Designing a nanobody against an Aureoumbra lagunensis lipocalin-domain protein

The surface this nanobody covers combines a hydrophobic helical patch, a loop bearing a phenylalanine and a lysine, and a stretch of backbone open to hydrogen bonding. It belongs to the target, a lipocalin/cytosolic fatty-acid binding domain-containing protein from Aureoumbra lagunensis. All structures and binding effects described here are computed rather than measured.

Target sequence: MSDPSYIIGTWRSVAHDGEMDKFFTERGIPFPIRKILTLMADHGEVIFEIKNNELVETEVGTFKNTVKEGRPLDGTKVPFVAPDGVKGMTYYEFSDGMIKIIEVVTEDDQVIHEFKQEGDKVIRKISNSKSGTFFTITLARK

Starting nanobody: EVQLVESGGGVVQPGGSLRLSCVASRITVGDDIMAWYRQTPGNQRDWLATIIPDGTLFYADSVKGRFTVSRDNAKNTVYLQMNSLRPEDTALYYCRDFLDNYWGQGTLVTVSS

Backbone model:
Amino acid sequence: MSDPSYIIGTWRSVAHDGEMDKFFTERGIPFPIRKILTLMADHGEVIFEIKNNELVETEVGTFKNTVKEGRPLDGTKVPFVAPDGVKGMTYYEFSDGMIKIIEVVTEDDQVIHEFKQEGDKVIRKISNSKSGTFFTITLARK
Amino acid sequence: EVQLVESGGGVVQPGGSLRLSCVASRITVGDDIMAWYRQTPGNQRDWLATIIPDGTLFYADSVKGRFTVSRDNAKNTVYLQMNSLRPEDTALYYCRDFLDNYWGQGTLVTVSS
Repeated sequence: MSDPSYIIGTWRSVAHDGEMDKFFTERGIPFPIRKILTLMADHGEVIFEIKNNELVETEVGTFKNTVKEGRPLDGTKVPFVAPDGVKGMTYYEFSDGMIKIIEVVTEDDQVIHEFKQEGDKVIRKISNSKSGTFFTITLARK
Repeated sequence: EVQLVESGGGVVQPGGSLRLSCVASRITVGDDIMAWYRQTPGNQRDWLATIIPDGTLFYADSVKGRFTVSRDNAKNTVYLQMNSLRPEDTALYYCRDFLDNYWGQGTLVTVSS
């Protein structure tokens, strides 16, 4: 089994790059909310943990934390709901030397999160498989 | 688990008004980004209005001036006041908790003469 240990801990967002607004537009996020999400990307905090053999992500907010669906480290797919309300599946994968989280709406319509180590930082690349549009978030340990 | 229960839908004549309610449990509406959407058969859900924790309001151009989103934190409830209703407003209306990504089951609004 792959070893996700490099991602475990508390991370803060310190930079972003790429086509974030275009990405969110393609995923059906309305303009006012895209602006809010972009601001969160510049000031965000995320916690990764392993609980019950699942990778668990918690987004830290000003007023509350949001815990994402745990993804089994064996790659078992679990249900998720896309931002536009469409139901799909999500799973953990380790490939190309890195952690990946795959969100599948249809075989041809996926959002891929890739977590590449870059020194003491992690670059989270989020891409739309259908269009190739992507953006990155640079994570630094808190 | 989070539950969002919409109510207040019904049949109304053009030019009429309805007030929709969304009662939340296990979240605090004042700490979340709460939104209203609507859906007609065969189409994607359309965003209508959003209220964020600081009270700032956002509206889609199609409903601006006719619809008002508000909340009552004591009742943990979000409202959509719909005025000057038109036949094209006929749809299933959904409440959404954006940060936790939960949706209600919807309440039907029919605008017909």

Numbering runs sequentially along each chain, without an antibody scheme. The binder meets the target through its framework and its three variable loops, CDR1, CDR2 and CDR3. Each round alters the parent sequence, meaning the best design so far, and substitutions carry forward only when the variant improves on it.

1. Is the Pro53→Leu/Asp97→Glu variant modelled as a tighter or a looser binder than the starting design, in which Pro53 rests against target Phe63 and Asp97 grazes target Lys64? Looser, by prediction. The variant cannot be placed reliably on the target, so its contacts are unknown, and either substitution could be responsible.

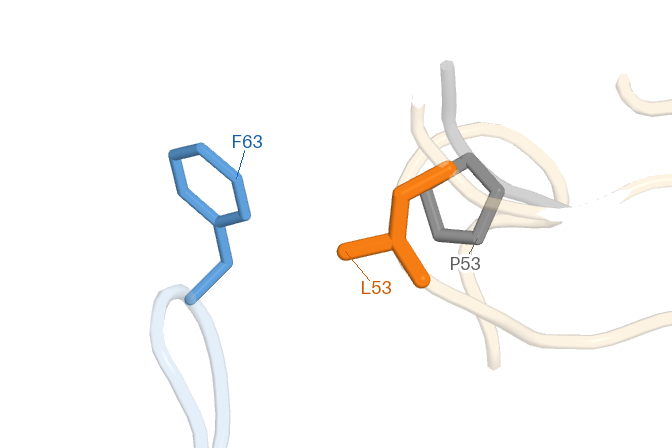
Pro53→Leu beside target Phe63, with the old side chain in gray, the new one in orange and the target in blue. Dashes in these pictures mark polar contacts in a single prediction; the discussion ignores those that don't recur across predictions.

2. Binder Ile33 brushes the target's own Ile33 and Ile36, and Pro53 meets target Phe63, so does predicted binding go down with Ile33→Leu/Pro53→Ser? Yes, it drops. No dependable arrangement emerges, though shifting a side-chain branch and removing a rigid ring might reshape CDR1 and CDR2.

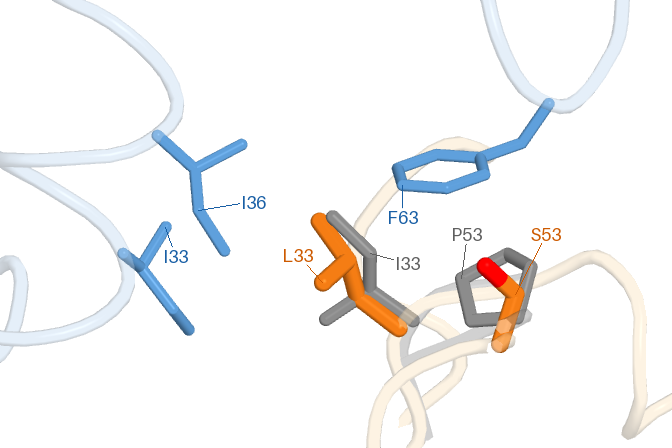
Ile33→Leu/Pro53→Ser with target Ile33, Ile36 and Phe63.

3. Is the target expected to be bound less tightly after Asp100→Asn/Asn101→Asp, given that Asp100 forms a salt bridge with target Lys64 and Asn101 hydrogen-bonds to the backbone of target Val81? Yes, less tightly, as computed. The new contacts are uncertain, but moving the charge along CDR3 could harm both interactions: asparagine cannot form a salt bridge, and an aspartate side chain cannot donate a hydrogen bond.

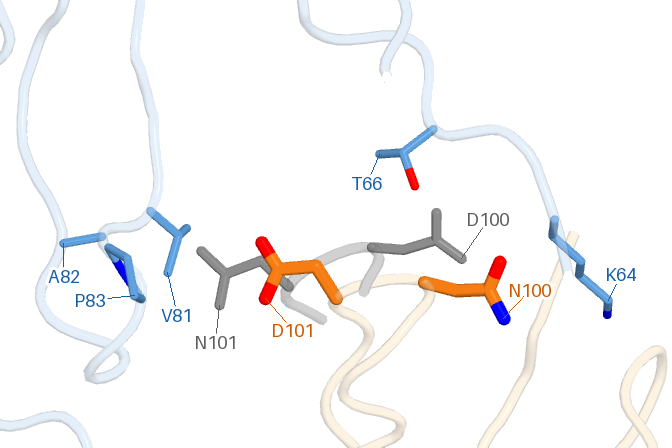
Asp100→Asn/Asn101→Asp with target Lys64, Thr66, Val81, Ala82 and Pro83.

4. Is Ile27→Phe, at a CDR1 position that only skims target Lys64, expected to make a tighter or a looser binder? Tighter, the prediction says, and this variant becomes the parent sequence. Phe27 still only skims the lysine, while binder Arg96 stops pressing against target Pro83 but keeps its hydrogen bond there. These contacts do not explain the gain.

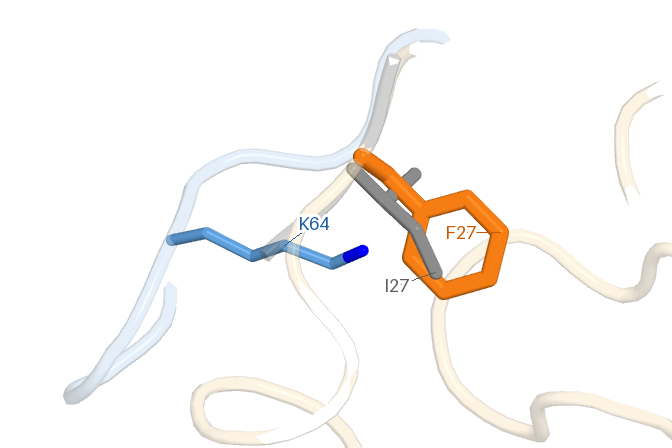
Ile27→Phe near target Lys64.

5. In CDR3, Arg96 hydrogen-bonds to the backbone of target Pro83 and Asp97 just reaches target Lys64, so does computed binding go down with Arg96→Trp/Asp97→Glu? Yes, it drops sharply. The variant finds no convincing placement. A bulky indole may fit poorly at the base of the loop, although the longer acid could also contribute.

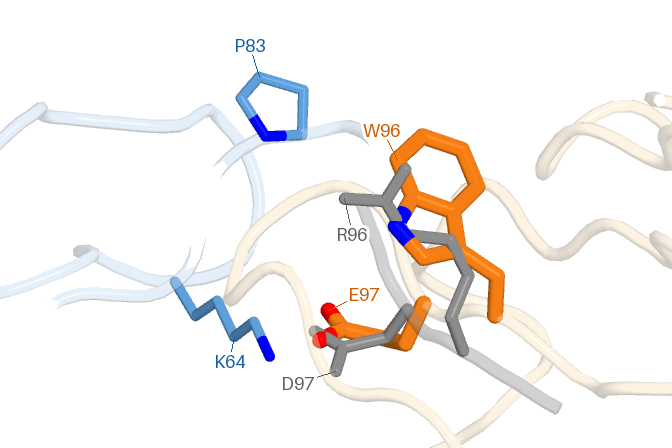
Arg96→Trp/Asp97→Glu with target Lys64 and Pro83.

6. Is the target expected to be held less tightly after Phe27→Asp/Phe58→Leu, which replaces one ring grazing target Lys64 and another, in CDR2, lying against target Pro32? Yes, far less tightly by prediction. The bound geometry is unresolved. Aromatic rings stack well against proline, so Leu58 may be a poorer partner, but the recently gained Phe27 is lost too.

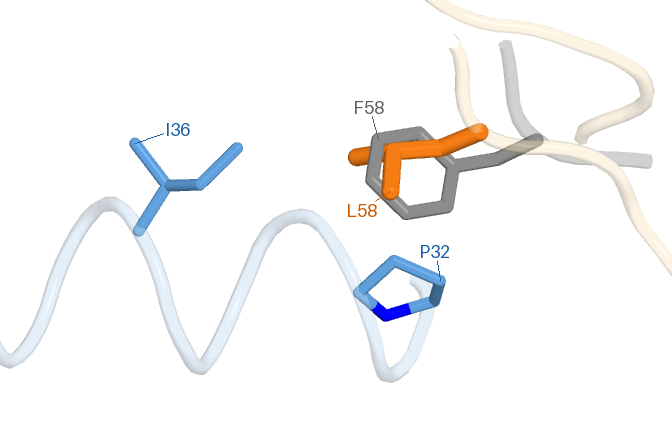
Phe58→Leu with target Pro32 and Ile36.

7. Relative to the parent sequence, where Pro53 leans on target Phe63, is the Pro53→Thr variant modelled as tighter or looser? It is predicted to be looser. There is no trustworthy structure to inspect, but this lone substitution suggests that proline itself matters, perhaps by shaping the CDR2 turn while offering its ring to the phenylalanine.

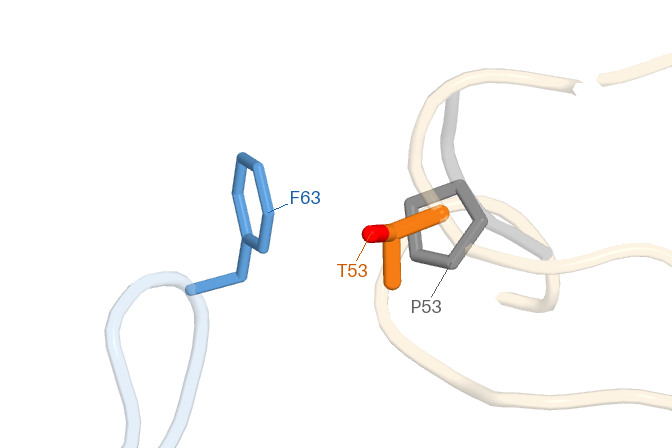
Pro53→Thr beside target Phe63.

8. If Arg96→Gly removes the side chain that hydrogen-bonds to the backbone of target Pro83, does modelled binding go down? Yes, it falls steeply. With no reliable complex, the cause stays open: besides giving up that bond, glycine may leave the base of CDR3 too flexible or poorly filled.

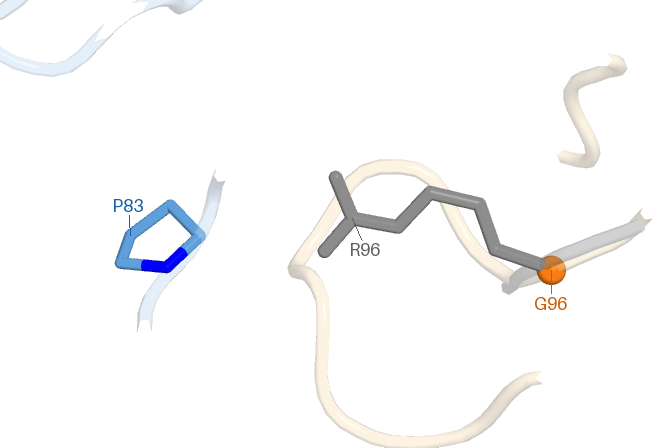
Arg96→Gly near target Pro83, with the variant overlaid on the pose of its parent.

9. Is the target predicted to be bound less tightly after Ile33→Val shortens a CDR1 residue in light contact with target Ile33 and Ile36? Yes, less tightly, as modelled. The variant's position is uncertain. Since valine is just one carbon smaller, the exact shape of isoleucine may matter, either against the helix or within the nanobody.

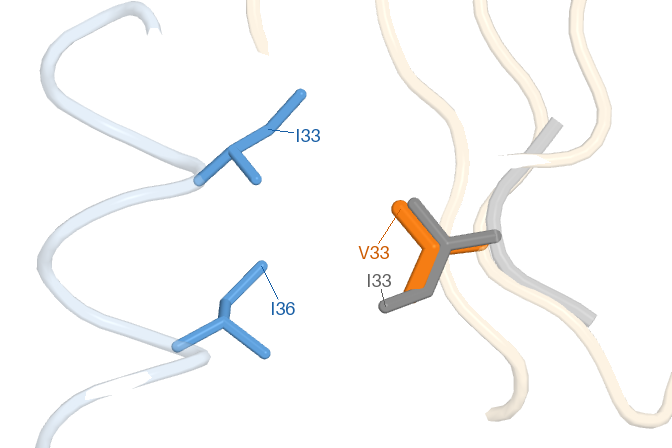
Binder Ile33→Val with target Ile33 and Ile36.

10. Is Phe27→Leu/Asp31→Gly expected to be tighter or looser than the parent sequence, where both CDR1 residues brush target Lys64 and Asp31 also brushes target Phe63? Looser, by prediction. Those faint contacts persist, and the binder adds others: Arg96 against target Pro83, Phe98 against target Ile29, and a hydrogen bond from Asp100 to target Thr66. The contacts therefore fail to account for the decline.

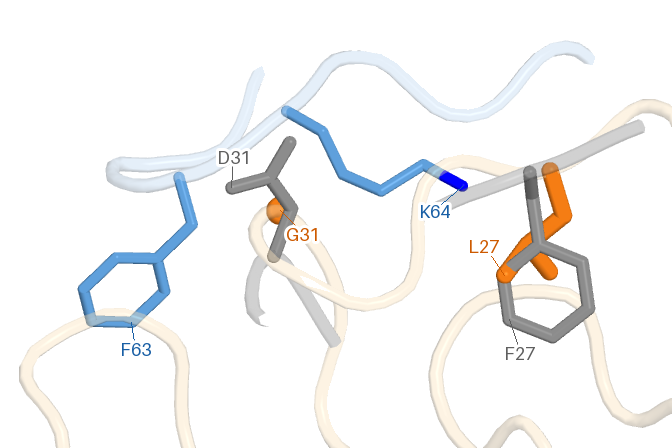
Phe27→Leu/Asp31→Gly with target Phe63 and Lys64.

11. Asp32 in CDR1 forms a salt bridge with target Lys64, so does predicted binding go down with Asp32→Glu? Yes, it drops a long way. No clear binding mode remains. The charge is unchanged, which suggests that this site depends on reach, with one extra methylene enough to misplace the carboxylate.

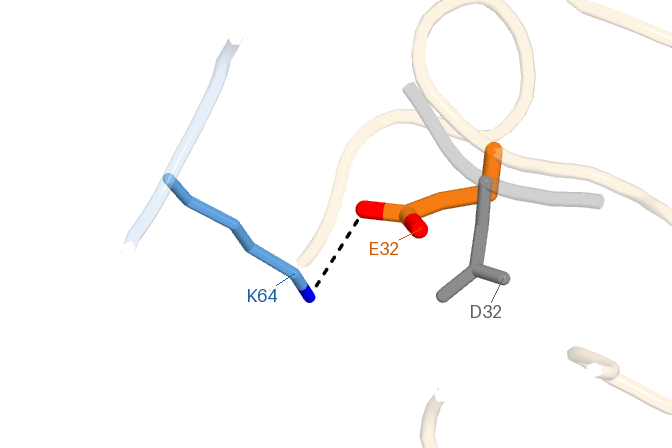
Asp32→Glu beside target Lys64.

12. Is the target expected to be bound less tightly after Pro53→Arg/Phe58→Lys, at CDR2 positions that sit against target Phe63 and Pro32 respectively? Yes, much less tightly in the prediction. The new contacts cannot be assigned, but flexible, charged side chains are plausibly poor replacements for rings facing nonpolar partners.

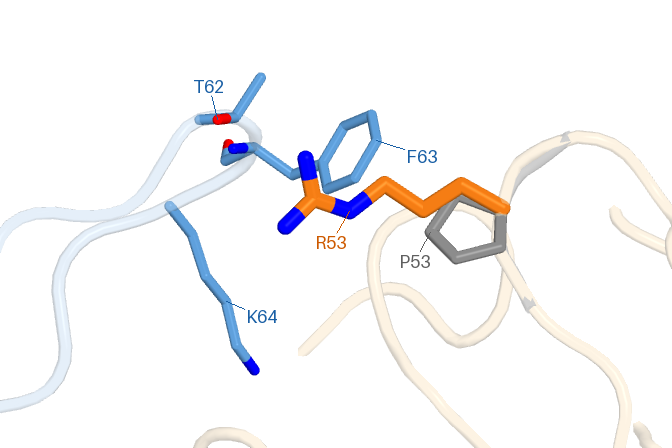
Pro53→Arg near target Thr62, Phe63 and Lys64, with the variant superimposed on the pose of its parent.

13. Is Phe27→Ile/Asp32→Tyr predicted to give a tighter or a looser binder, when Phe27 lightly touches target Lys64 and Asp32 pairs with its charge? A far looser one, as computed. The complex is poorly defined. Tyrosine cannot supply the salt bridge, and Ile27 reverses the substitution from round 4, so both may contribute.

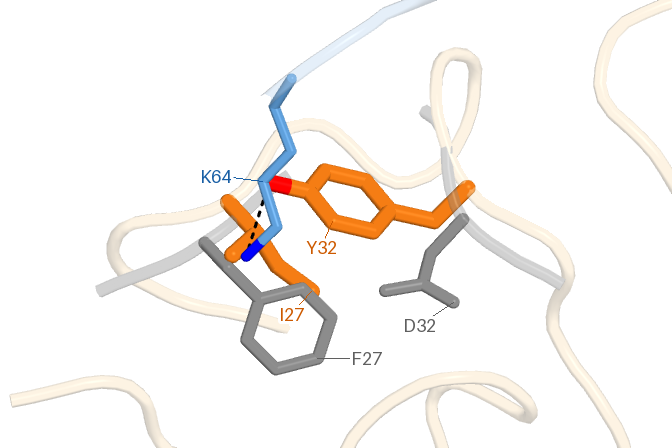
Phe27→Ile/Asp32→Tyr around target Lys64.

14. Binder Ile33 skims target Ile33 and Ile36, while Leu99 in CDR3 lies along target Lys64 and hydrogen-bonds through its backbone to target Thr66, so does modelled binding go down with Ile33→Leu/Leu99→Met? Yes, it is expected to drop. No firm placement is found. Both side chains stay hydrophobic, hinting that shape matters at one or both positions.

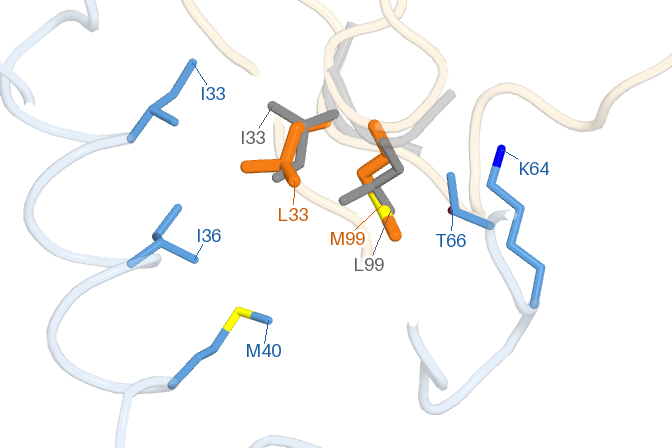
Ile33→Leu/Leu99→Met with target Ile33, Ile36, Met40, Lys64 and Thr66.

15. Is the target expected to be bound less tightly after Asp31→Thr/Thr50→Leu, where Asp31 grazes target Phe63 and Lys64 and Thr50, in CDR2, rests on target Ile33? No, more tightly by prediction, and both substitutions join Phe27 in the parent sequence. The new residues keep the same partners, while binder Ile52 loses its contact with target Ile36. Leucine may suit the nonpolar helix better than threonine does, but its effect cannot be separated from that of Thr31.

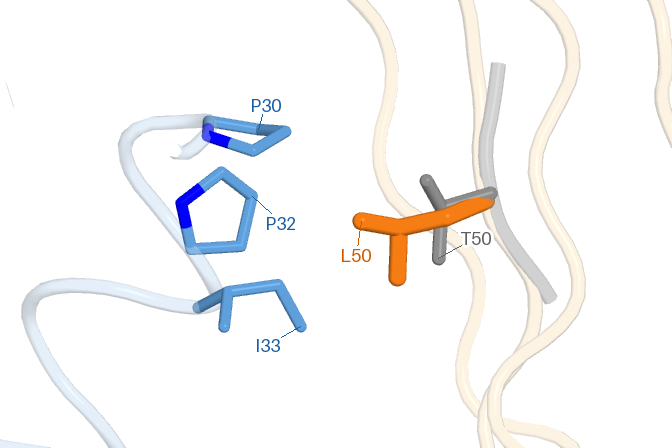
Thr50→Leu with target Pro30, Pro32 and Ile33.

16. Relative to this parent sequence, with Leu50 against target Ile33 and Pro53 against target Phe63, is Leu50→Tyr/Pro53→Ile predicted to be tighter or looser? Much looser, as computed. Both contacts survive, Tyr50 also reaches target Pro30, binder Ile52 regains target Ile36, and Asp100 hydrogen-bonds to target Thr66. The added contacts leave the loss unexplained; extra bulk at position 50 or the missing proline could strain CDR2.

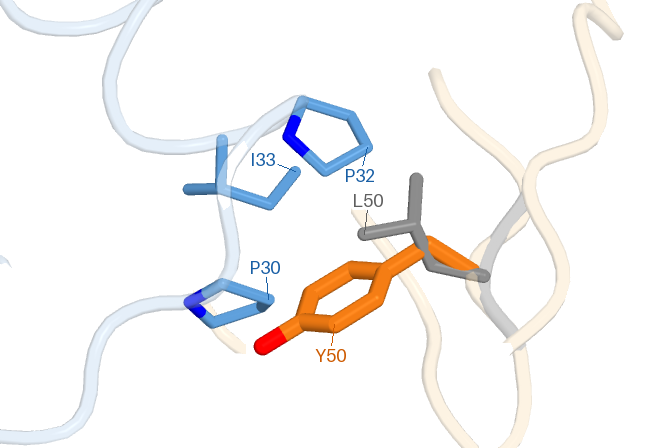
Leu50→Tyr with target Pro30, Pro32 and Ile33.

17. Phe58 lies against target Pro32, and Arg96 both leans on target Pro83 and hydrogen-bonds to its backbone, so does predicted binding go down with Phe58→Tyr/Arg96→Asn? No, it rises greatly, and both substitutions enter the parent sequence. Tyr58 keeps the proline contact, while Asn96 has no lasting contact with the target. The arginine's hydrogen bond thus appears dispensable here, but the contacts do not explain the gain, and neither substitution can be credited alone.

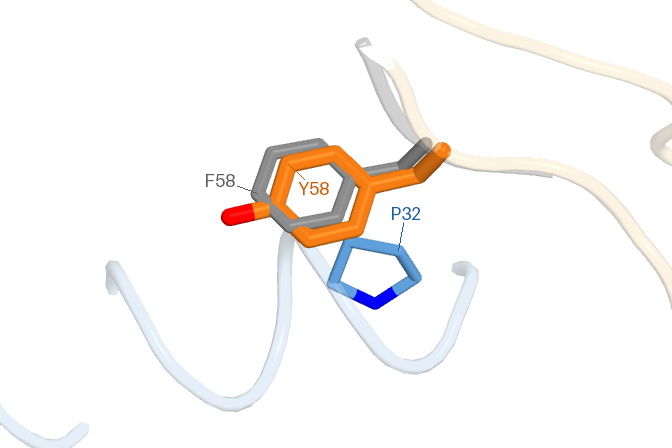
Phe58→Tyr beside target Pro32.

18. Is the target predicted to be held less tightly after Leu50→Trp, now that Leu50 nestles against target Pro32 and Ile33? Yes, far less tightly, as modelled. Trp50 keeps both partners and reaches target Ile36, but binder Ile33 loses its contact with target Ile33. The large indole probably crowds its neighbour away from the helix.

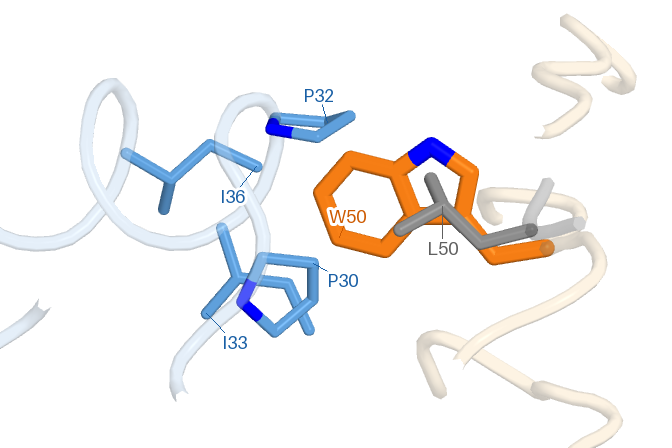
Leu50→Trp with target Pro30, Pro32, Ile33 and Ile36.

The best design is the one from round 17, carrying Ile27→Phe/Asp31→Thr/Thr50→Leu/Phe58→Tyr/Arg96→Asn. It is predicted to bind far better than the starting nanobody, and its interface is modelled with confidence.

Final sequence: EVQLVESGGGVVQPGGSLRLSCVASRFTVGTDIMAWYRQTPGNQRDWLALIIPDGTLYYADSVKGRFTVSRDNAKNTVYLQMNSLRPEDTALYYCNDFLDNYWGQGTLVTVSS

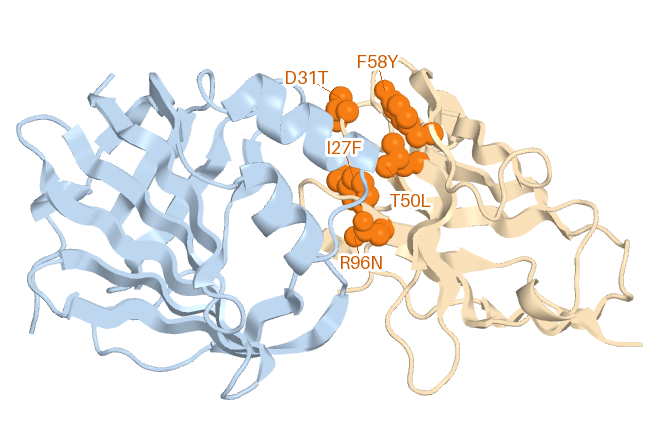
The whole final complex, with the target in pale blue, the binder in pale orange and the side chains that differ from the start as orange spheres.

What does this target want from a binder? Around its helix, the predictions favor a fitted hydrophobic cover: framework Trp47 over target Pro30 and Pro32, Tyr58 on target Pro32, binder Ile33 and Leu50 on target Ile33, and Phe98 on target Ile33 and Leu37. The best results come with a medium-sized aliphatic side chain at binder position 50 and an aromatic ring at 58.

At the target's Lys64, the predictions favor two binder aspartates, Asp32 and Asp100, with Leu99 alongside and Pro53 against neighbouring target Phe63. Binder Asn101 hydrogen-bonds to the backbone of target Val81 and Ala82, and framework Trp103 covers target Asp84 and Gly85. The binder's Phe27 helps despite minimal contact, whereas Thr31 with Leu50, and Tyr58 with Asn96, are supported only as pairs.

The predictions argue against large aromatics at binder position 50, glycine at 96, replacing Pro53, and moving the charge from 100 to 101. They also disfavor substitutions as mild as Asp32→Glu and Ile33→Val, and they give no reason to prefer a design simply because it makes more contacts.